The target is an Acinetobacter protein containing a TrfB transcriptional repressor domain.

Target sequence: MAGKSIYPNAITSEQWDDLLPCLDSMLDRTKTYCKEVLVNGKSVAEVAKKYDLQRQVVNKSVSKVYAIFSKKNAGKKDWVKLTIFVPKNVAQEILEIEKREHQSIGLNKSM

Starting antibody Fv, with heavy chain (HC) and light chain (LC) each numbered sequentially: VH: QVQLVQSGAEVKKPGASVKVSCKASGYTITDYEMHWVRQAPGQGLEWMGYIFQADGIIKYNEKFKGKATMTSDTSASTAYMELSSLRSDDTAVYYCARITPTTHSLLYWGQGTTVTVSS VL: DIVMTQSPSTLSASVGDRVTITCKASQSIDDGLAWYQQKPGKAPKLLISDADTLQSGVPSRFSGSGSGTEFTLTISSLQPDDFATYFCQQQFSTPFTFGQGTKLEIK

Computed backbone of the complex, before any changes:
């Protein structure tokens, strides 16, 4: 990577959508420019200029979103998304396995 | 200088509708959330929702879904709130308000529009 | 919905007094709280955002503190202009509910 990055481009569009219910405290404008950085890979400087903000304001907001994301996904470092076509009874078994694995990590209740 | 000027007082009968306007000046209306807050006579403040036109986002307090409809007209720099199927308990002062640049806190307020619903 | 409960409902005080108004949330709202002042027949005026950040143009005798579930608004030396109704509002989760208000009256 050219230059140091404070925040890797590390949130997928799907992860962002899952994160949104946790972000009500943030302005929609703030969520919009944080998404441009974290999901779309735009630089903090570019976003700061576009929205007429100081870089520190954008950095602080992006850092806050990433902290919330990291907390929500604690214990999931080796998780993957599967898109598969399986018999109905196998699908139910897979969903039960997924539910069990979610319960075994520290997400429950500041868990 | 940011200013919000609301439409005048309305007297309506039950079952009617009313559309309150909020004309914004001194800023670009799509850049900030516009919130609506009501205050029944002698009562506290009640948050109704907001519209953020830039992204087409509208958030309603569930209590007012089906009662209130928030819209805006960017070319007129005006936000609107329509109340349908009016009842006497919809009698209140209705405020529009714009947020601060960094929080959902309501910094600039319209003067309020009194809506009176009586038989 | 997050319920915001203010206390006291009415507070009588004299010019020069230090007064404290409390706002309690039914669940943690971090620092997502605003305080407003309202005089009869007027729109509310923002005093404090983010629990403790004084809005520009608001006198320094106003201060806010708290996080989580308990928050306070303090007026260090009450002035005649401060007799009004005060509201808190949480801004953590929609709907952004207000407290029921605290009326500050002259003793």

All structures and binding outcomes here are computed, not measured.

## Variant 1

What happens when HC Phe52 to Tyr is combined with HC Lys59 to Asp?

Prediction: Binding is reduced in the calculation, so the starting design remains the parent sequence. These CDR-H2 swaps add a hydroxyl and reverse a charge. Neither design can be placed reliably on the target, so contacts cannot explain the result.

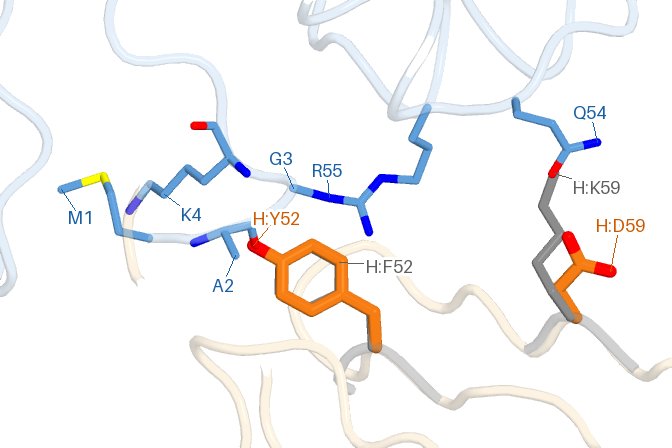
HC Phe52 to Tyr and HC Lys59 to Asp, with the old binder laid onto the new pose: old side chains are gray, new ones orange, and target residues, including Lys4, Gln54 and Arg55, blue. Here and below, any dashes link polar atoms that lie close in one sampled model; only those that persist from model to model count as bonds in the text.

## Variant 2

How does the design fare with HC Thr103 to Tyr and LC Phe96 to Tyr?

Prediction: The calculation disfavors the pair, and it is dropped. With these tyrosines in CDR-H3 and CDR-L3, the antibody's position remains too uncertain to suggest a cause.

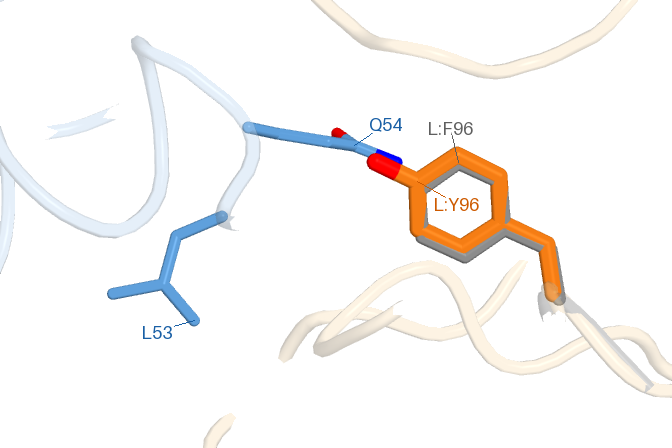
LC Phe96 to Tyr near target Leu53 and Gln54, with the old binder laid onto the new pose.

## Variant 3

What follows from HC Tyr50 to Asn, HC His104 to Phe and LC Ser93 to Ala?

Prediction: Predicted binding is reduced, and the parent sequence stays. CDR-H2 loses an aromatic ring and both CDR3 loops lose a polar side chain, but there is no dependable interface in which to judge these changes.

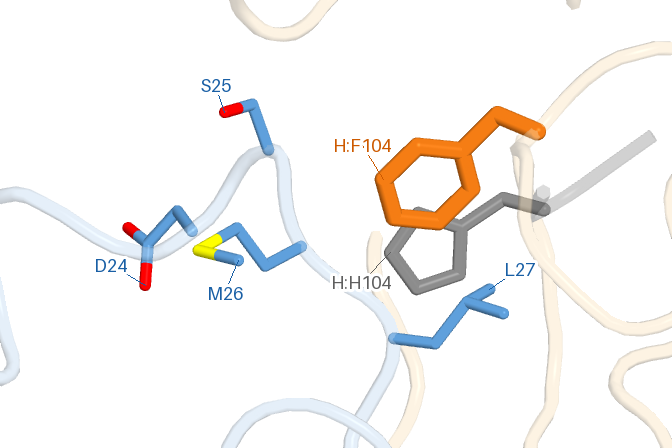
HC His104 to Phe beside target Asp24, Ser25, Met26 and Leu27.

## Variant 4

What is the effect of HC Phe52 to Trp with LC Ser93 to His?

Prediction: Predicted binding is improved, and both swaps enter the parent sequence. The antibody now settles on a defined site. In CDR-H2, HC Trp52 rests against target Asp28 and Arg29, both in a helix. In CDR-L3, LC His93 hydrogen-bonds to target Asp24 in the preceding loop. The broader indole and the longer reach of histidine may each help, though their contributions cannot be separated.

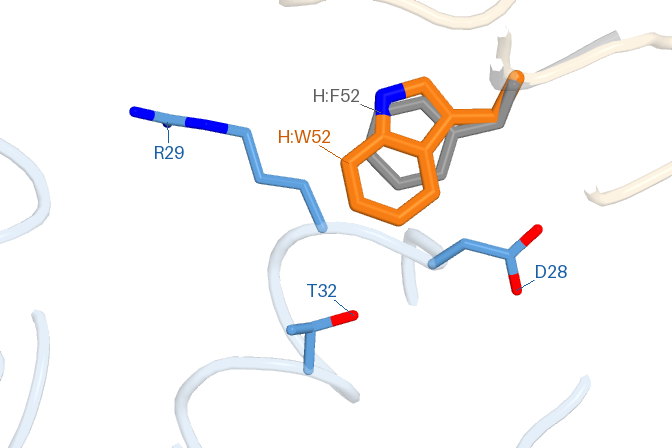
HC Phe52 to Trp beside target Asp28, Arg29 and Thr32.

## Variant 5

How does the calculation respond to HC Trp52 to Asp and HC Ile99 to Tyr?

Prediction: It strongly disfavors the variant, and neither swap is kept. In the parent sequence, HC Trp52 covers target Asp28 and Arg29 while HC Ile99 meets target Leu27. The variant has no reliable placement. Aspartate plausibly sacrifices packing and repels target Asp28, and tyrosine may crowd the leucine.

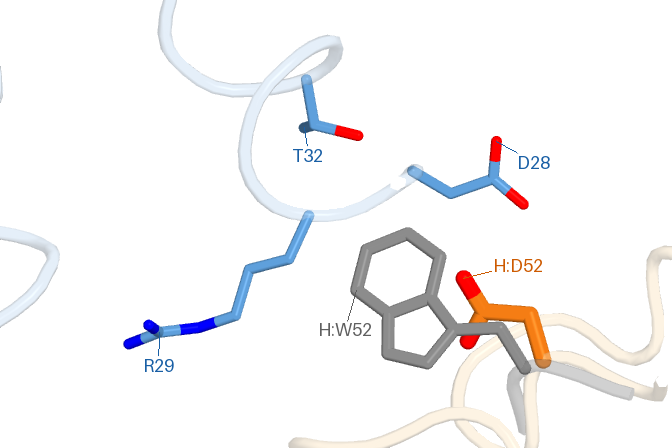
HC Trp52 to Asp, overlaid on the parent's pose near target Asp28, Arg29 and Thr32.

## Variant 6

What comes of HC Ile57 to Asn together with HC Ile99 to Ser?

Prediction: This variant is favored by the calculation and becomes the parent sequence. HC Ile57 lay against target Asp28, whereas asparagine hydrogen-bonds to it. An amide is a more natural partner for a carboxylate than a hydrocarbon is. HC Ser99 gives up most of the isoleucine's contact with target Leu27, so the new bond is the likelier benefit, though it is not tested alone.

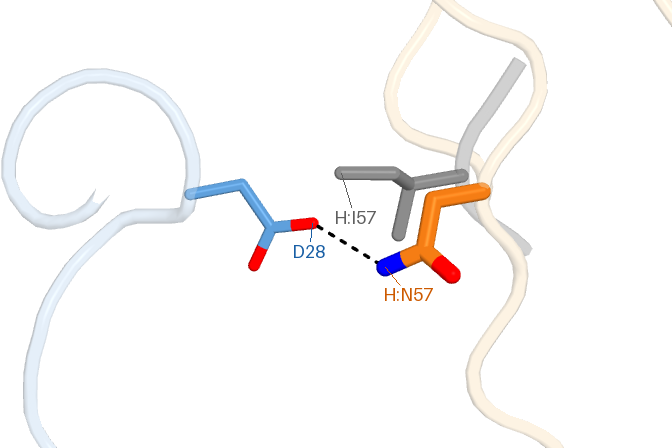
HC Ile57 to Asn beside target Asp28.

## Variant 7

What if HC Trp52 to Phe and LC His93 to Ser restore the starting residues at these positions?

Prediction: Predicted binding is greatly reduced, so tryptophan and histidine stay. HC Phe52 still lies against target Asp28 and Arg29, but with a smaller ring. LC Ser93 only grazes target Asp24, losing the hydrogen bond. This supports the value of the pair without showing which member matters more.

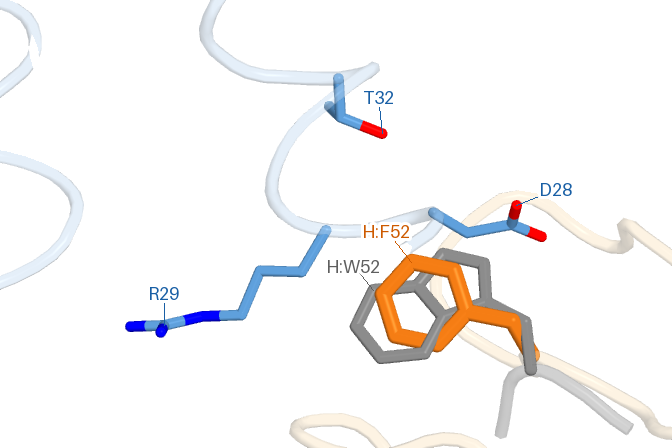
HC Trp52 to Phe beside target Asp28, Arg29 and Thr32.

## Variant 8

How do HC Asp31 to Tyr, HC Glu33 to Lys and LC Thr94 to Asn affect the design?

Prediction: The set is heavily disfavored by the calculation and is discarded. Before the swaps, HC Asp31 brushes target Arg29 and LC Thr94 hydrogen-bonds to target Asp24. HC Glu33 contacts target Leu27 and bonds to the backbone of target Asp28, close to that residue's negative charge. Lysine might seem a remedy for this repulsion, yet no clear binding mode survives. Disrupted hydrogen bonds may be responsible.

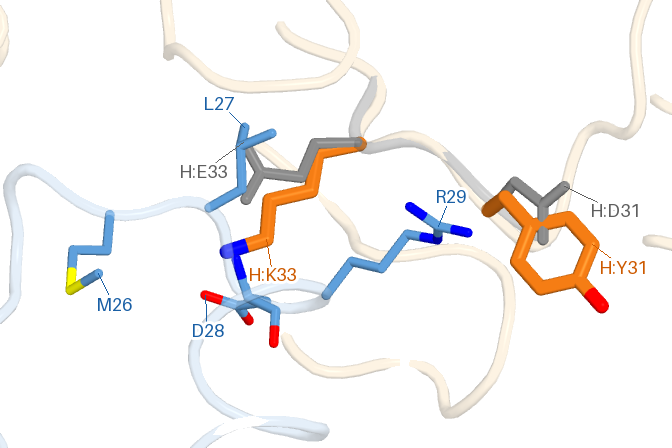
HC Glu33 to Lys and HC Asp31 to Tyr, overlaid on the parent's pose near target Leu27, Asp28 and Arg29.

## Variant 9

What results from HC Asn57 to Asp and HC His104 to Arg?

Prediction: Predicted binding is sharply reduced, leaving the parent sequence in place. The variant cannot be positioned with confidence. Aspartate would offer target Asp28 a like charge in place of a hydrogen-bond donor. HC His104 nestles against target Ser25, Met26 and Leu27 and bonds to the backbone of Asp24 and Met26, a fit that a long, charged arginine may be unable to copy.

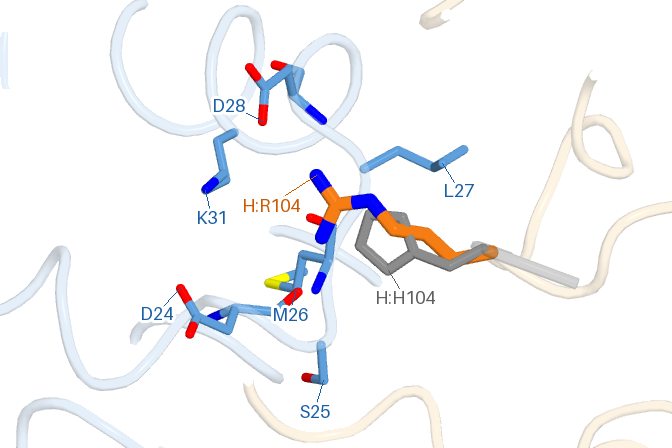
HC His104 to Arg, overlaid on the parent's pose near target Asp24 through Asp28.

## Variant 10

What happens with HC Glu33 to Asn, HC Ser99 to Thr and LC Thr94 to Arg?

Prediction: The calculation favors the combination, and all three swaps are carried forward. HC Asn33 gives up contact with target Leu27 but keeps the bond to the backbone of target Asp28, and replaces charge repulsion with a hydrogen bond to its side chain. HC Thr99, with an extra methyl group, restores packing against target Leu27. LC Arg94 keeps the backbone bond to target Asp24 and trades threonine's side-chain bond for a salt bridge.

Together these gains appear to outweigh placing arginine near target Lys31 and losing the contacts between HC Tyr50 and target Asp28.

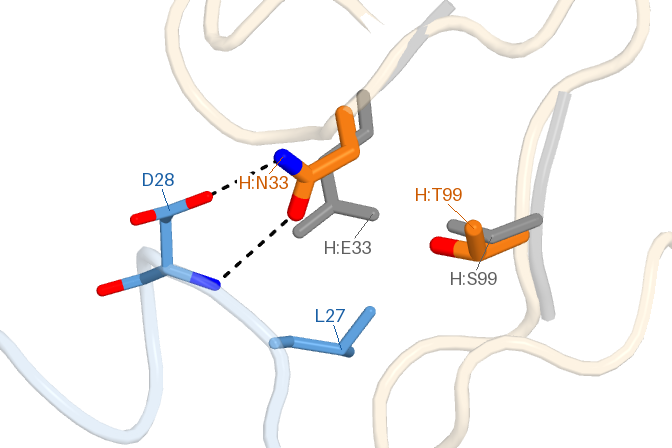
HC Glu33 to Asn and HC Ser99 to Thr beside target Leu27 and Asp28.

## Variant 11

Within CDR-H3, what do HC Pro101 to Asp and HC Thr103 to Asn do?

Prediction: They improve predicted binding and join the parent sequence. The contacts do not explain why. Both positions only skim target Leu27 before and after, HC residue 101 loses a faint contact with target Arg29, and LC His93 no longer hydrogen-bonds to target Asp24.

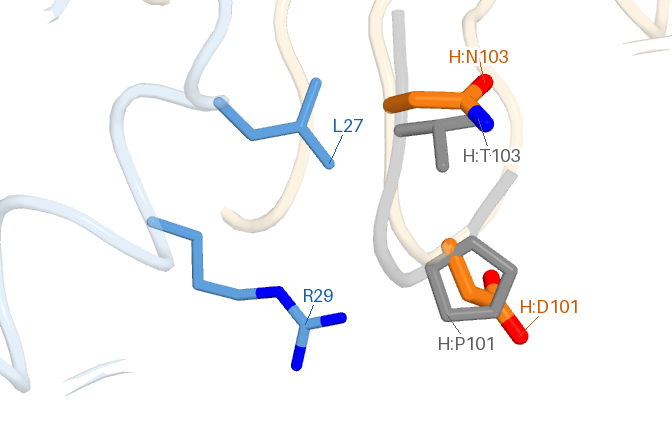
HC Pro101 to Asp and HC Thr103 to Asn near target Leu27 and Arg29.

## Variant 12

How does HC His104 to Gln with LC Phe92 to Lys compare with the parent sequence?

Prediction: Predicted binding is reduced, and the swaps are not retained. HC Gln104 preserves the bond to the backbone of target Met26 but no longer packs against that residue. LC Lys92 loses the backbone-to-backbone bond with target Ser25. A looser fit to the target loop probably costs more than is gained from new contacts of HC Asn57 with target Asp28 and LC Phe96 with target Asp24.

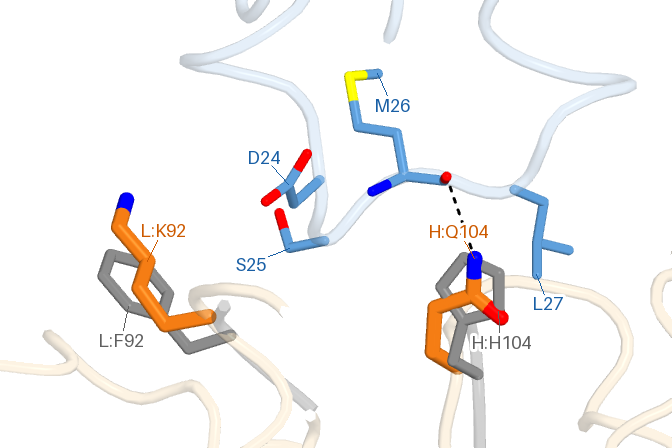
HC His104 to Gln and LC Phe92 to Lys beside target Asp24 through Leu27.

## Variant 13

What is the outcome of HC Asn33 to Ser, HC Trp52 to Asp and HC Asp101 to Gln?

Prediction: The variant is disfavored by the calculation and set aside. The shorter HC Ser33 loses both hydrogen bonds to target Asp28, and HC Asp52 replaces aromatic packing with a negative charge beside that same residue. HC Gln101 makes only glancing contact with target Leu27 and Leu53. A poorer match to target Asp28 is the likely explanation, even though HC Tyr50 regains contact there.

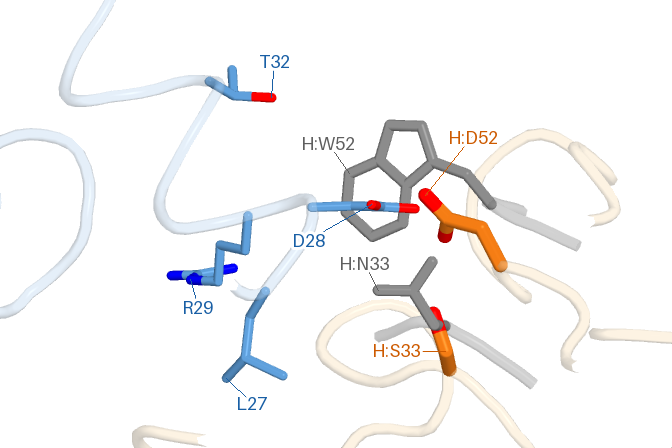
HC Trp52 to Asp and HC Asn33 to Ser near target Leu27, Asp28 and Arg29.

## Variant 14

What does pairing HC Tyr32 to Glu with LC Gln91 to Leu produce?

Prediction: Predicted binding is essentially unchanged, and the parent sequence stands. HC Tyr32 has no consistent target contact, whereas glutamate forms a salt bridge with target Arg29. LC residue 91 hardly reaches target Ser25 in either form, and HC Asn57 regains its bond to target Asp28. The added polar contacts may only repay the cost of displacing water.

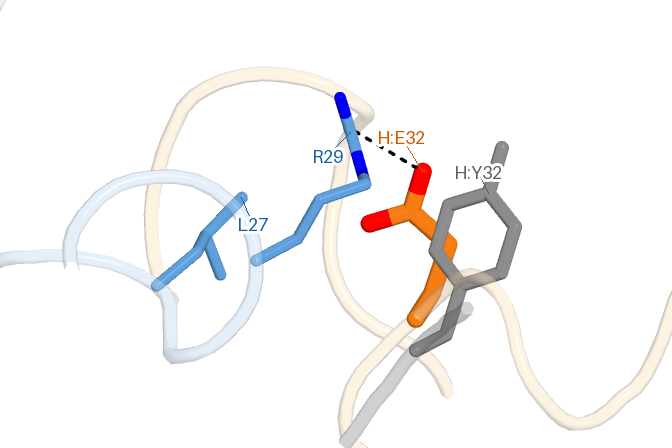
HC Tyr32 to Glu near target Leu27 and Arg29.

## Variant 15

How does the design respond to HC Trp52 to Lys and HC His104 to Tyr?

Prediction: The calculation strongly disfavors this pair, which is not kept. The antibody no longer has a well-defined position on the target. Lysine lacks the flat face that tryptophan lays over target Asp28 and Arg29. Tyrosine may be too large for the spot where histidine bonds to the backbone of target Met26. Either swap could be responsible.

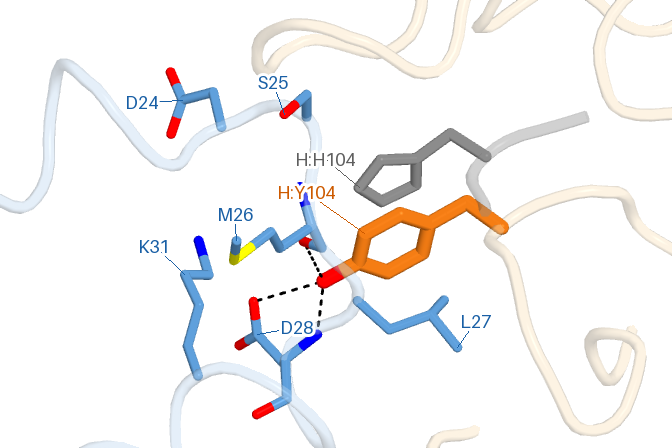
HC His104 to Tyr, overlaid on the parent's pose near target Asp24 through Asp28.

## Variant 16

In CDR-L3, what follows from LC Gln91 to Thr and LC Arg94 to Phe?

Prediction: The swaps leave predicted binding about the same, so the parent sequence is retained. LC residue 91 remains at the fringe of target Ser25. LC Phe94 keeps the backbone bond and packing with target Asp24, while losing both the salt bridge and the like-charge encounter with target Lys31. Those two effects may roughly cancel.

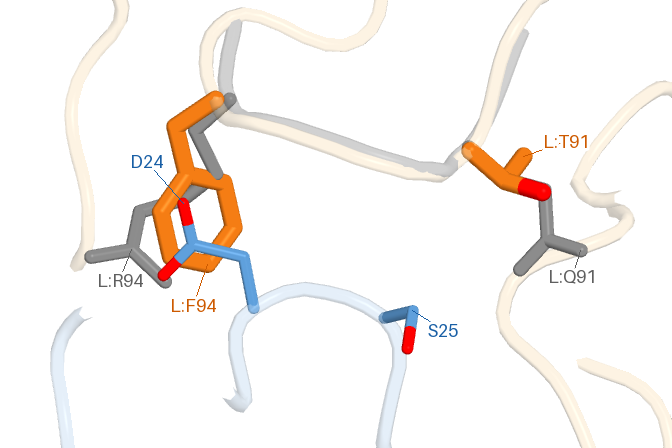
LC Arg94 to Phe and LC Gln91 to Thr beside target Asp24 and Ser25.

## Variant 17

What is the effect of HC Asp101 to Lys, LC His93 to Asn and LC Arg94 to Tyr?

Prediction: Predicted binding is greatly reduced, and the variant is dropped. The antibody shifts on the target. HC residue 101, previously peripheral, now forms a salt bridge with target Asp52, lies against Leu53 and bonds through its backbone to Arg29. LC Asn93 has no lasting contact. LC Tyr94 bonds to the backbone of target Asp24, but the salt bridge and the bond from its own backbone are gone. HC His104 also loses its hold on target Met26. The new contacts apparently cannot make up for the disturbed fit to the loop.

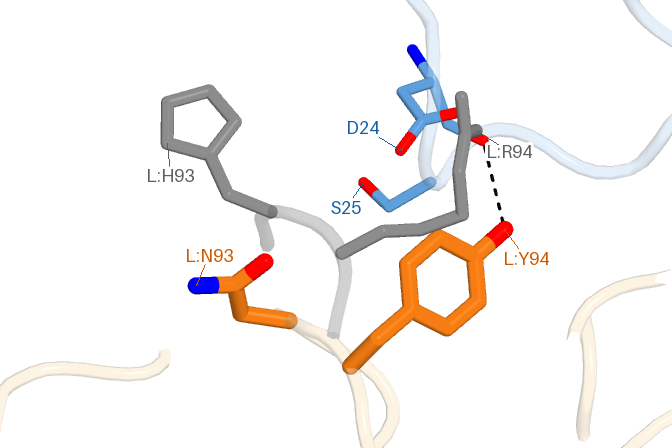
LC Arg94 to Tyr and LC His93 to Asn near target Asp24 and Ser25.

## The resulting design

Variant 11 is the best overall, with predicted binding greatly improved over the start and an interface modelled with moderate confidence. Its new residues are HC Asn33, Trp52, Asn57, Thr99, Asp101 and Asn103, and LC His93 and Arg94.

Final sequence: VH: QVQLVQSGAEVKKPGASVKVSCKASGYTITDYNMHWVRQAPGQGLEWMGYIWQADGNIKYNEKFKGKATMTSDTSASTAYMELSSLRSDDTAVYYCARTTDTNHSLLYWGQGTTVTVSS VL: DIVMTQSPSTLSASVGDRVTITCKASQSIDDGLAWYQQKPGKAPKLLISDADTLQSGVPSRFSGSGSGTEFTLTISSLQPDDFATYFCQQQFHRPFTFGQGTKLEIK

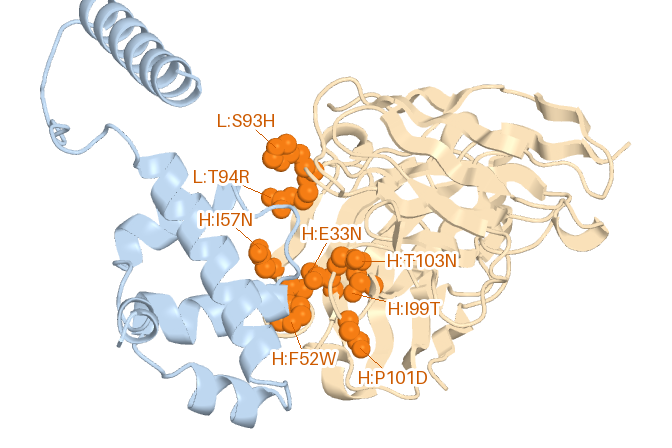
The final complex, with the target pale blue, the binder pale orange and side chains that differ from the start as orange spheres.

## What this target wants

The predictions favor a close fit to target Asp24 through Arg29, where a loop enters a helix. Because swaps come in groups, individual roles are inferred.

At the helix, they favor a broad aromatic, HC Trp52, over target Asp28 and Arg29, and a neutral hydrogen-bonding partner for Asp28, HC Asn33. HC Asn57 offers similar chemistry, but its bond comes and goes. Along the loop, they favor compact HC Thr99 against target Leu27 and HC His104, whose small ring both packs and bonds to the backbone of target Met26. LC Phe92 and Arg94 use their backbones to hold target Ser25 and Asp24, respectively, and the arginine's charge appears dispensable.

The calculation disfavors variants that put an acid at HC 52 or 57 beside target Asp28, replace HC Trp52 or His104, or give up the loop's backbone hydrogen bonds for contacts elsewhere. An extra salt bridge is no guarantee of improved predicted binding.